Side-chain swaps in an antibody Fv against a DUF2960 domain-containing protein

The target is a DUF2960 domain-containing protein from Photobacterium damselae, possibly one domain of it. The site spans a strand, two helical stretches and nearby loops. The binder is an antibody Fv with a heavy chain (HC) and a light chain (LC), each numbered sequentially. All structures and binding outcomes come from computer modeling, not measurement.

Target sequence: MAQFQFFYKPDTLRKEITYLDPANEDFAQLKEQLLDRGYVASPYQIHAETESDALIKFRLVHKEYK

Starting binder: VH: EVQLVESGGGLVQPGGSLRLSCAASGFTVSNYYMHWVRQAPGKGLEWVAYINPDYGDTSYADSVKGRFTISADTSKNTAYLQMNSLRAEDTAVYYCARGDIPNSSLGGLAYWGQGTLVTVSS VL: DIQMTQSPSSLSASVGDRVTITCRASQSISRDLAWYQQKPGKAPKLLIYSASYRRSGVPSRFSGSGSGTDFTLTISSLQPEDFATYYCQQYYSSSRTFGQGTKVEIK

Structure prediction before any mutation:
């Protein structure tokens, strides 16, 4: 079971999303690169066994996010 | 553990065709931009192409446009490089590589295969 | 295509020396620059991304700087294992390009 931090771009429809594992040794630097490009960190952290499952879970939560 | 294994290299005549494979493990290919980078013997690195299989977003170096096609088969977790109309200057070790950020073409190429040699010679 | 020009093409230095390699882009690439190390017979290894961020596991003697068109890779105290060719690469354009490489030799 892994924890995923999701990122999205405002104004670009919901398809402009990505994610990072906070346990990734490069997490802080990769996050900085995403923030520099206009990505916004989602307040939801997603726990899932696979990246694909994490995406499914995030899209459900993000759909309700305003 | 992320691993990339290239295969399909070999000897081919000018004008011929060859398809390279990049078998991926430790991640889902459709979630990443996959790249091919080549290196002619004794020369520097040359980026060839990328694809994001999920978006269908592709890009090619000018030197290969119209002759090479990058693709992926998500059911086999494998990326491909179809090389047509091969020329002597296409002789190189071909590397498969992956970025660090899913669904993004940002960042450097964090993971590389060991390469496969393509020789185009009459 | 955005042309990436490295300087010098080769250099010789002693263990413990500070080594600086430069990379110039033909147009602004913001901070979308990576540095790679490649040893003979091996695949390249990513050292630096976003001009200045050192990848995890890369020794702290490696550092990158720059923005726009002018970038540098610095090795603060050259070690015997740093014999390699170094490449810069822009990822600002969808059509990526590498510099021609800088071969670092130890005297």
């Amino acid at each position: 079971m892994a924890q995923f931090q999701f990122f999205y771009k405002p104004d670009t429809l919901r398809k402009e999303i990505t994610y990072l594992d906070p346990a990734n040794e490069d997490f802080a630097q990769l996050k900085e690169q995403l923030l520099d490009r206009g990505y916004v960190a989602s307040p939801y952290q997603i726990h899932a066994e696979t990246e694909s499952d994490a995406l499914i879970k995030f899209r459900l939560v993000h759909k309700e996010y305003k | 553990e992320v691993q990339l294994v290239e295969s399909g290299g070999g000897l081919v005549q000018p004008g011929g065709s060859l398809r390279l494979s990049c078998a991926a493990s430790g991640f889902t290919v459709s979630n990443y931009y996959m790249h091919w980078v080549r290196q002619a013997p004794g020369k520097g690195l040359e980026w060839v192409a990328y694809i994001n299989p999920d978006y269908g977003d592709t890009s090619y170096a000018d030197s290969v446009k119209g002759r090479f096609t990058i693709s992926a088969d998500t059911s086999k977790n494998t990326a491909y490089l179809q090389m047509n109309s091969l020329r002597a200057e296409d002789t190189a070790v071909y590397y498969c590589a992956r970025g660090d950020i899913p669904n993004s073409s940002l960042g450097g190429l964090a993971y590389w295969g060991q390469g496969t040699l393509v020789t185009v010679s009459s | 295509d955005i042309q990436m020009t490295q300087s010098p093409s080769s250099l010789s230095a002693s263990v413990g020396d500070r080594v600086t390699i430069t990379c110039r882009a033909s147009q602004s690439i913001s901070r979308d620059l990576a540095w790679y190390q490649q040893k003979p017979g091996k695949a390249p290894k990513l050292l630096i991304y976003s001009a200045s961020y050192r990848r995890s596991g890369v020794p702290s003697r490696f550092s990158g700087s720059g923005s726009g068109t002018d970038f540098t890779l610095t090795i603060s105290s050259l070690q015997p294992e740093d014999f390699a060719t170094y490449y810069c690469q822009q990822y600002y354009s969808s059509s990526r390009t590498f510099g021609q490489g800088t071969k670092v030799e130890i005297k």

Residues marked HC or LC, and all swaps, belong to the binder; other residues are the target's. The starting design serves as the current lead until a variant improves on it, and the model cannot place it reliably on the target.

The first variant combines HC N103D in CDR-H3 with LC S50R in CDR-L2, neither position having known contacts. It is predicted to bind less tightly than the current lead. Its placement is also uncertain, so contacts offer no explanation.

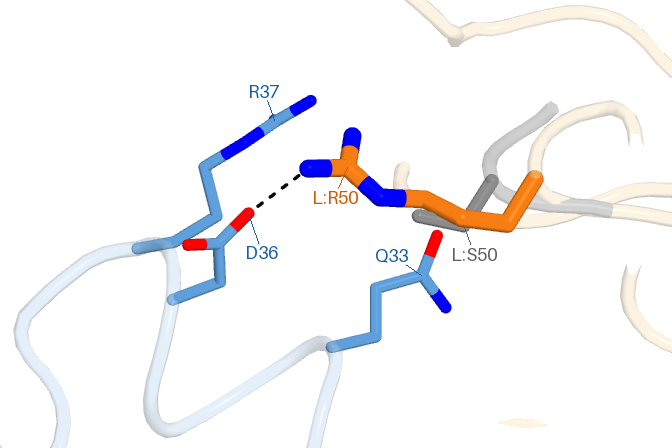
LC S50R with target Q33, D36 and R37; in close-ups the old side chain is gray, the new one orange and the target's residues blue. These views use one predicted model apiece and draw its polar contacts as dashes; the text follows the consensus of the predictions, so the two can differ.

HC P102S in CDR-H3 is paired with LC Y53R in CDR-L2, again with no contacts to go on. The variant behaves as a compromised binder in the model. Its pose remains unresolved, and the swaps' effects cannot be separated.

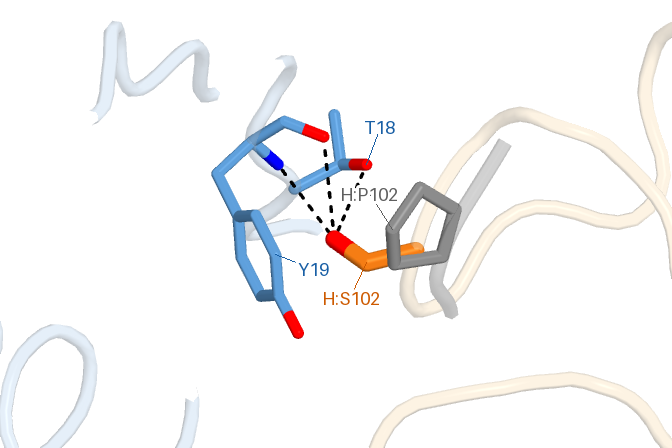
HC P102S with target T18 and Y19.

HC Y55M in CDR-H2 and HC N103W also replace residues whose partners are unknown. The variant's affinity is estimated to be close to that of the current lead. No dependable pose emerges, and neither swap is kept.

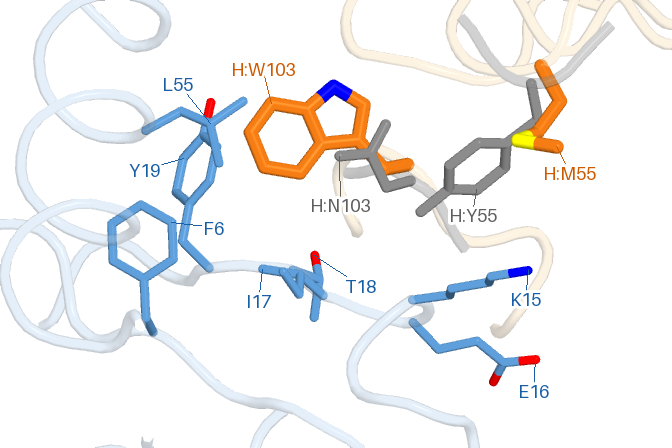
HC N103W and HC Y55M with target residues including I17, T18, Y19 and L55.

HC L106F replaces a CDR-H3 leucine that has no established contacts. Versus the current lead, it is predicted to bind better, and it is carried forward. The complex now has a well-defined pose, with HC F106 against Q33, L34, R37 and Y39. The broad ring probably covers the nonpolar parts of these side chains more fully than leucine can, anchoring the loop.

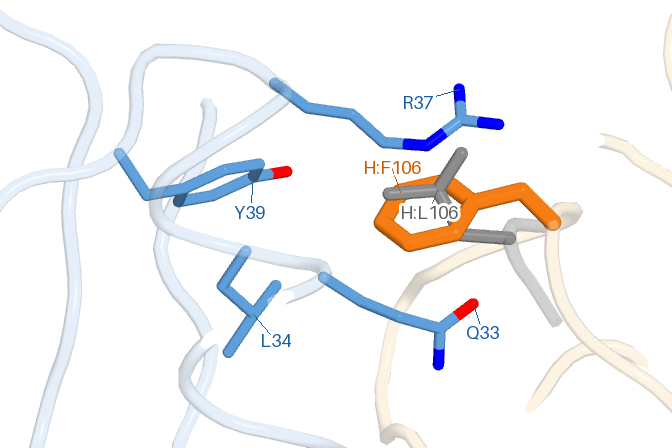
HC L106F with target Q33, L34, R37 and Y39.

HC P102T is combined with LC R31Y in CDR-L1. The proline rests on Y19 and forms a backbone hydrogen bond with T18, while the arginine has no lasting partner. The variant is predicted to bind far less tightly than the current lead, and it cannot be placed reliably. The proline may hold the loop against the target strand, although the LC swap could also contribute.

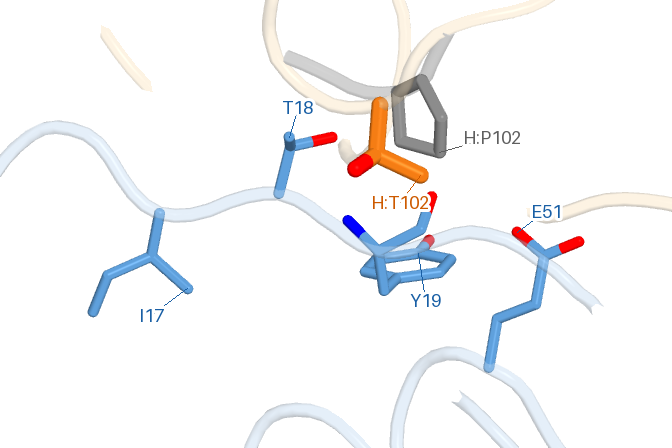
HC P102T, overlaid on the earlier design's pose, with target I17, T18, Y19 and E51.

HC D100P removes a CDR-H3 aspartate that contacts L30 and sits near the like-charged D26. It behaves as a compromised binder in the model, with no well-defined pose. Any relief of charge repulsion is apparently outweighed, perhaps because proline restricts the backbone and removes its amide hydrogen.

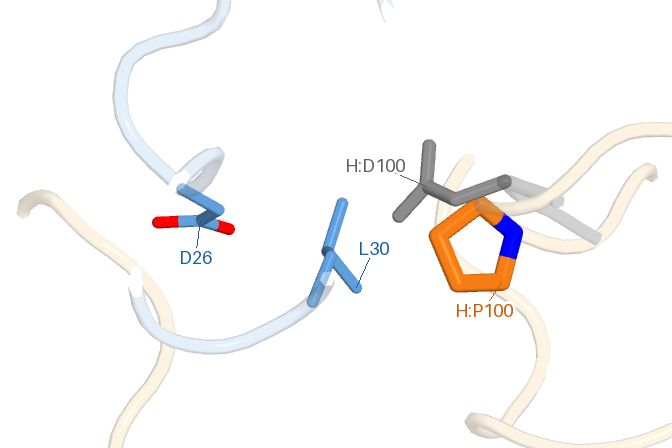
HC D100P with target D26 and L30.

HC S105Y in CDR-H3 comes with LC Y49F in the framework. The serine makes no consistent contact, whereas the tyrosine hydrogen bonds to Q29 and lies against Q29, L30 and Q33. The variant's affinity is estimated to be higher than that of the current lead, and both swaps are kept. HC Y105 only grazes R37, and LC F49 lies against D26, Q29 and L30. The hydroxyl's bond to Q29 disappears, as do the hydrogen bonds of LC Y53 to E32 and the LC R54 backbone to Q29, and the salt bridge of LC R55 to D26. These contacts do not readily explain the gain, and neither swap can take sole credit.

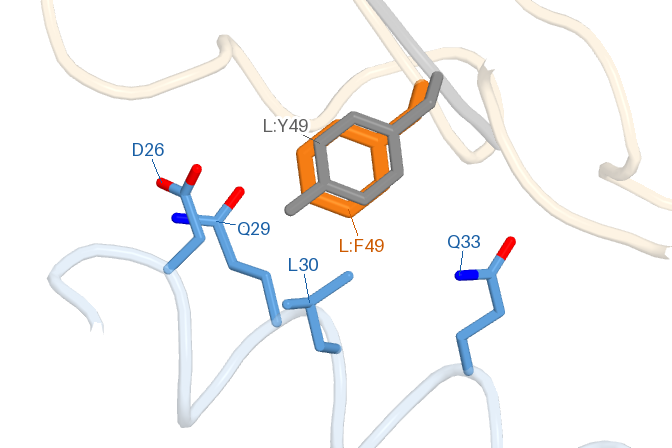
LC Y49F with target D26, Q29, L30 and Q33.

HC S104H enlarges a CDR-H3 residue that lightly brushes T18 and Y39. Versus the current lead, it is predicted to bind far worse, and the pose becomes uncertain. The space here probably accommodates serine but not an imidazole ring.

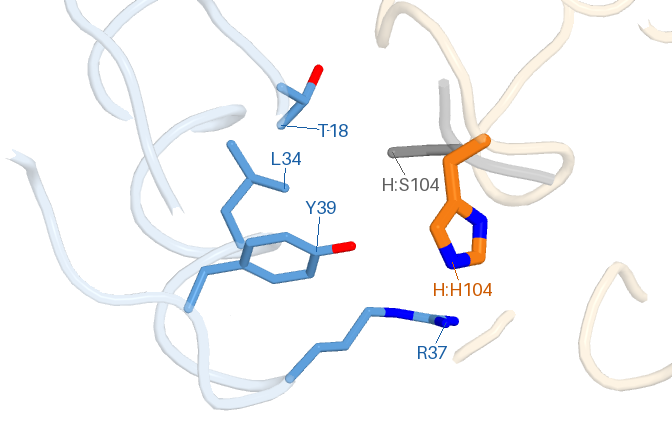
HC S104H with target T18, L34, R37 and Y39.

LC F49L is paired with LC S56K in CDR-L2. The phenylalanine contacts D26, Q29 and L30; the serine sits against E25 and hydrogen bonds to E25 and D26, the latter also through its backbone. The variant is predicted to bind far less tightly than the current lead and has no dependable pose. Losing the ring and the hydroxyl together may loosen the LC's hold around D26.

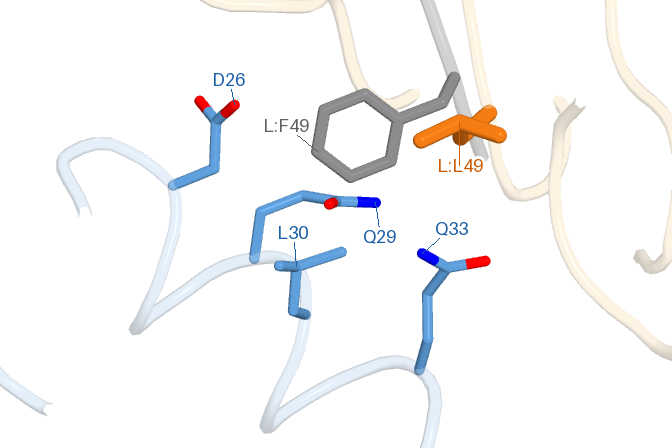
LC F49L with target D26, Q29, L30 and Q33.

HC P102R changes only the proline that meets T18 and Y19. It behaves as a severely compromised binder in the model, which can no longer place it reliably. With the earlier serine and threonine variants, this suggests that proline's rigid, nonpolar ring suits the strand better than a more flexible, polar residue.

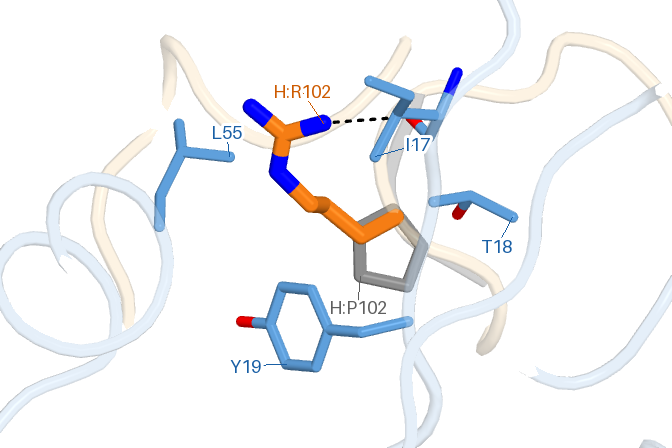
HC P102R with target I17, T18, Y19 and L55.

HC N103L replaces an asparagine that hydrogen bonds to the backbone of I17. The variant's affinity is estimated to be higher than that of the current lead, and the swap is retained. The leucine nestles against I17 and L55, while LC S56 loses its side-chain bond to D26. Covering this hydrophobic patch probably outweighs the lost bonds. Charged aspartate and bulky tryptophan may fit it less well, though both were tried with other swaps in an earlier design.

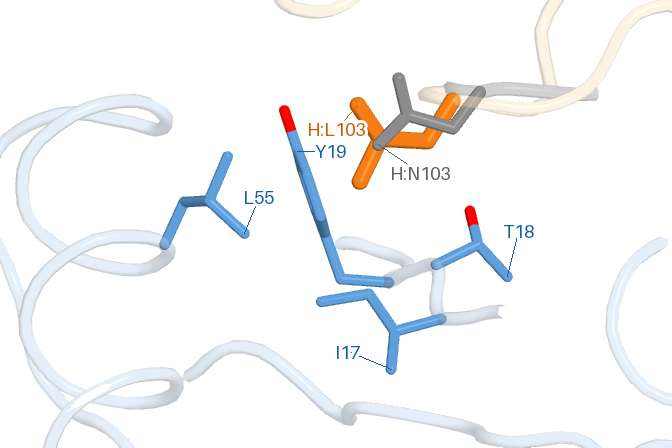
HC N103L with target I17, T18, Y19 and L55.

HC I101L in CDR-H3 is combined with LC R55K in CDR-L2. The isoleucine contacts T18, L30 and L34, and the arginine only skims D26. Versus the current lead, the pair is predicted to bind worse. LC K55 gains a salt bridge and closer contact with D26, but HC L101 trades T18 and L30 for L20, keeping L34. HC F106 also loses L34 and Y39, and LC F49 loses D26. The disturbed packing seems to cost more than the salt bridge returns.

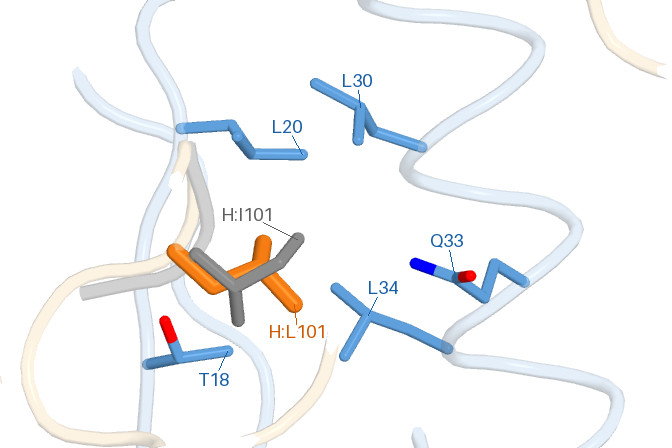
HC I101L with target T18, L20, L30, Q33 and L34.

HC F27W, at a CDR-H1 position with no regular target partner, accompanies LC F49L, which removes the ring lying against D26, Q29 and L30. The variant is predicted to bind less tightly than the current lead. HC W27 gains no contact, and LC L49 only brushes L30 and Q33. Leucine probably covers this surface too thinly, consistent with the earlier F49L variant, although the swap is not isolated in either.

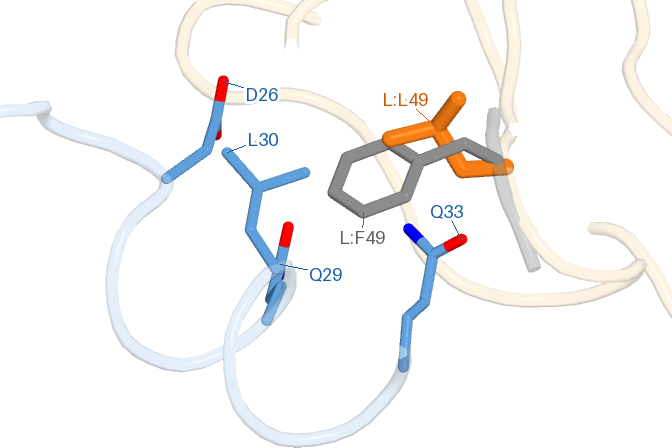
LC F49L with target D26, Q29, L30 and Q33.

LC S56K on its own replaces the serine that touches and hydrogen bonds to E25 and forms a backbone bond with D26. It behaves as a compromised binder in the model. The lysine still touches E25 and keeps the backbone bond, but the hydrogen bond to E25 is lost, as is the contact of LC F49 with D26. No salt bridge forms, so a short, well-placed hydroxyl appears to suit this acidic loop better than a long positive side chain.

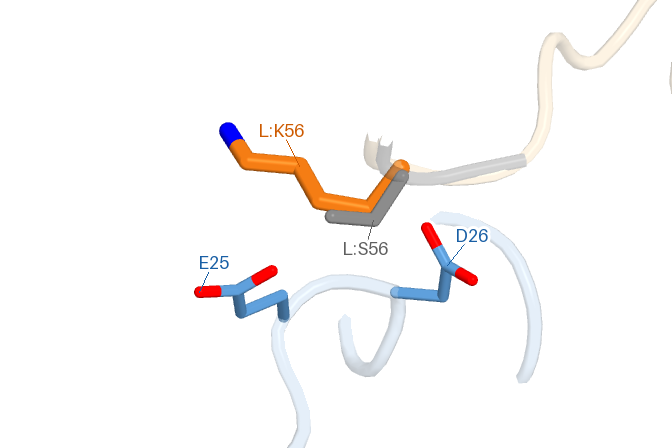
LC S56K with target E25 and D26.

HC G107R alters a CDR-H3 glycine in marginal contact with Q33, and LC S56V replaces the serine bonded to E25 and D26. The variant's affinity is estimated to be far lower than that of the current lead, and its placement is uncertain. Arginine may crowd the helix, and valine lacks the hydroxyl that bonds to E25; either could be responsible.

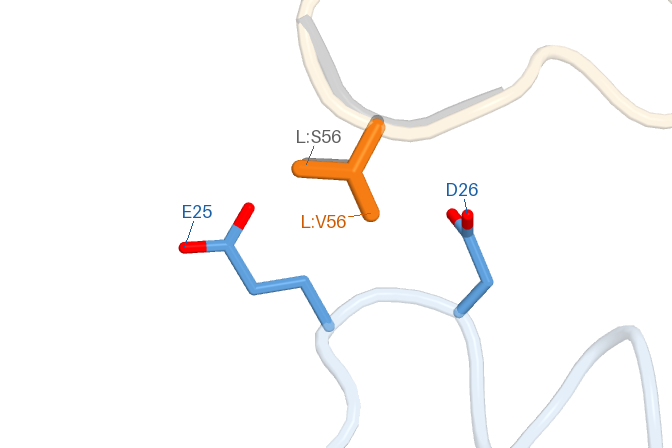
LC S56V, overlaid on the earlier design's pose, with target E25 and D26.

HC T28S in CDR-H1 is paired with LC S30N in CDR-L1. The threonine hydrogen bonds to S52, while the serine has no persistent contact. Versus the current lead, the pair is predicted to bind better, and both swaps are kept. HC S28 only grazes S52, and LC N30 finds no stable partner, so the contacts leave the gain unexplained.

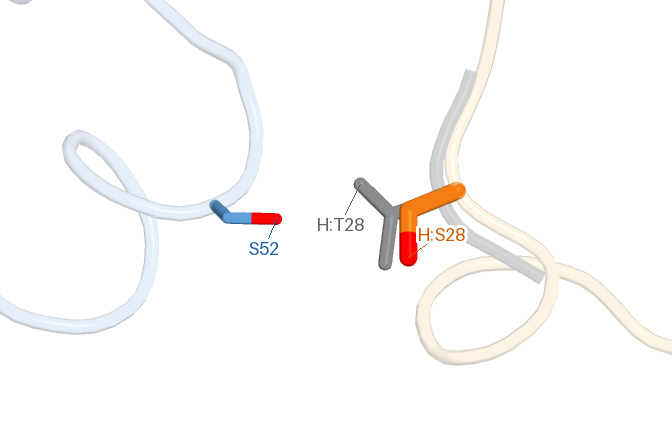
HC T28S with target S52.

This last variant is the best overall and is predicted to bind far better than the starting design, with a well-defined interface. It carries HC T28S, N103L, S105Y and L106F, together with LC S30N and Y49F.

Final binder: VH: EVQLVESGGGLVQPGGSLRLSCAASGFSVSNYYMHWVRQAPGKGLEWVAYINPDYGDTSYADSVKGRFTISADTSKNTAYLQMNSLRAEDTAVYYCARGDIPLSYFGGLAYWGQGTLVTVSS VL: DIQMTQSPSSLSASVGDRVTITCRASQSINRDLAWYQQKPGKAPKLLIFSASYRRSGVPSRFSGSGSGTDFTLTISSLQPEDFATYYCQQYYSSSRTFGQGTKVEIK

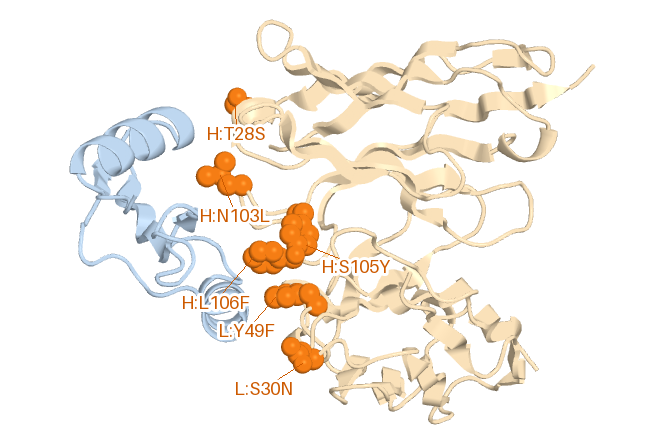
The final complex, with the target pale blue, the binder pale orange and side chains that differ from the start as orange spheres.

The predictions favor a largely hydrophobic CDR-H3 at the center of the interface. They support an aromatic ring at HC 106 against L34, R37 and Y39, leucine at HC 103 against I17 and L55, and proline at HC 102 beside T18 and Y19. More tentatively, they favor isoleucine at HC 101 against T18, L30 and L34. On the LC, they favor an aromatic ring at position 49 against Q29 and L30, and serine at position 56 beside E25 and D26.

Polar contacts surround this core in the final model, though their individual contributions are untested. HC N31 hydrogen bonds to S52, HC Y32 to E51, HC Y105 to R37, LC Y91 to Q33 and the LC R54 backbone to Q29. Salt bridges join HC D54 to R59 and LC D32 to R37.

The predictions disfavor proline at HC 100, replacing HC P102, and bulk at HC 104 and possibly HC 107. Lysines placed near the acidic E25 and D26 bring no predicted gain. Overall, close nonpolar fit appears to matter more here than added charge.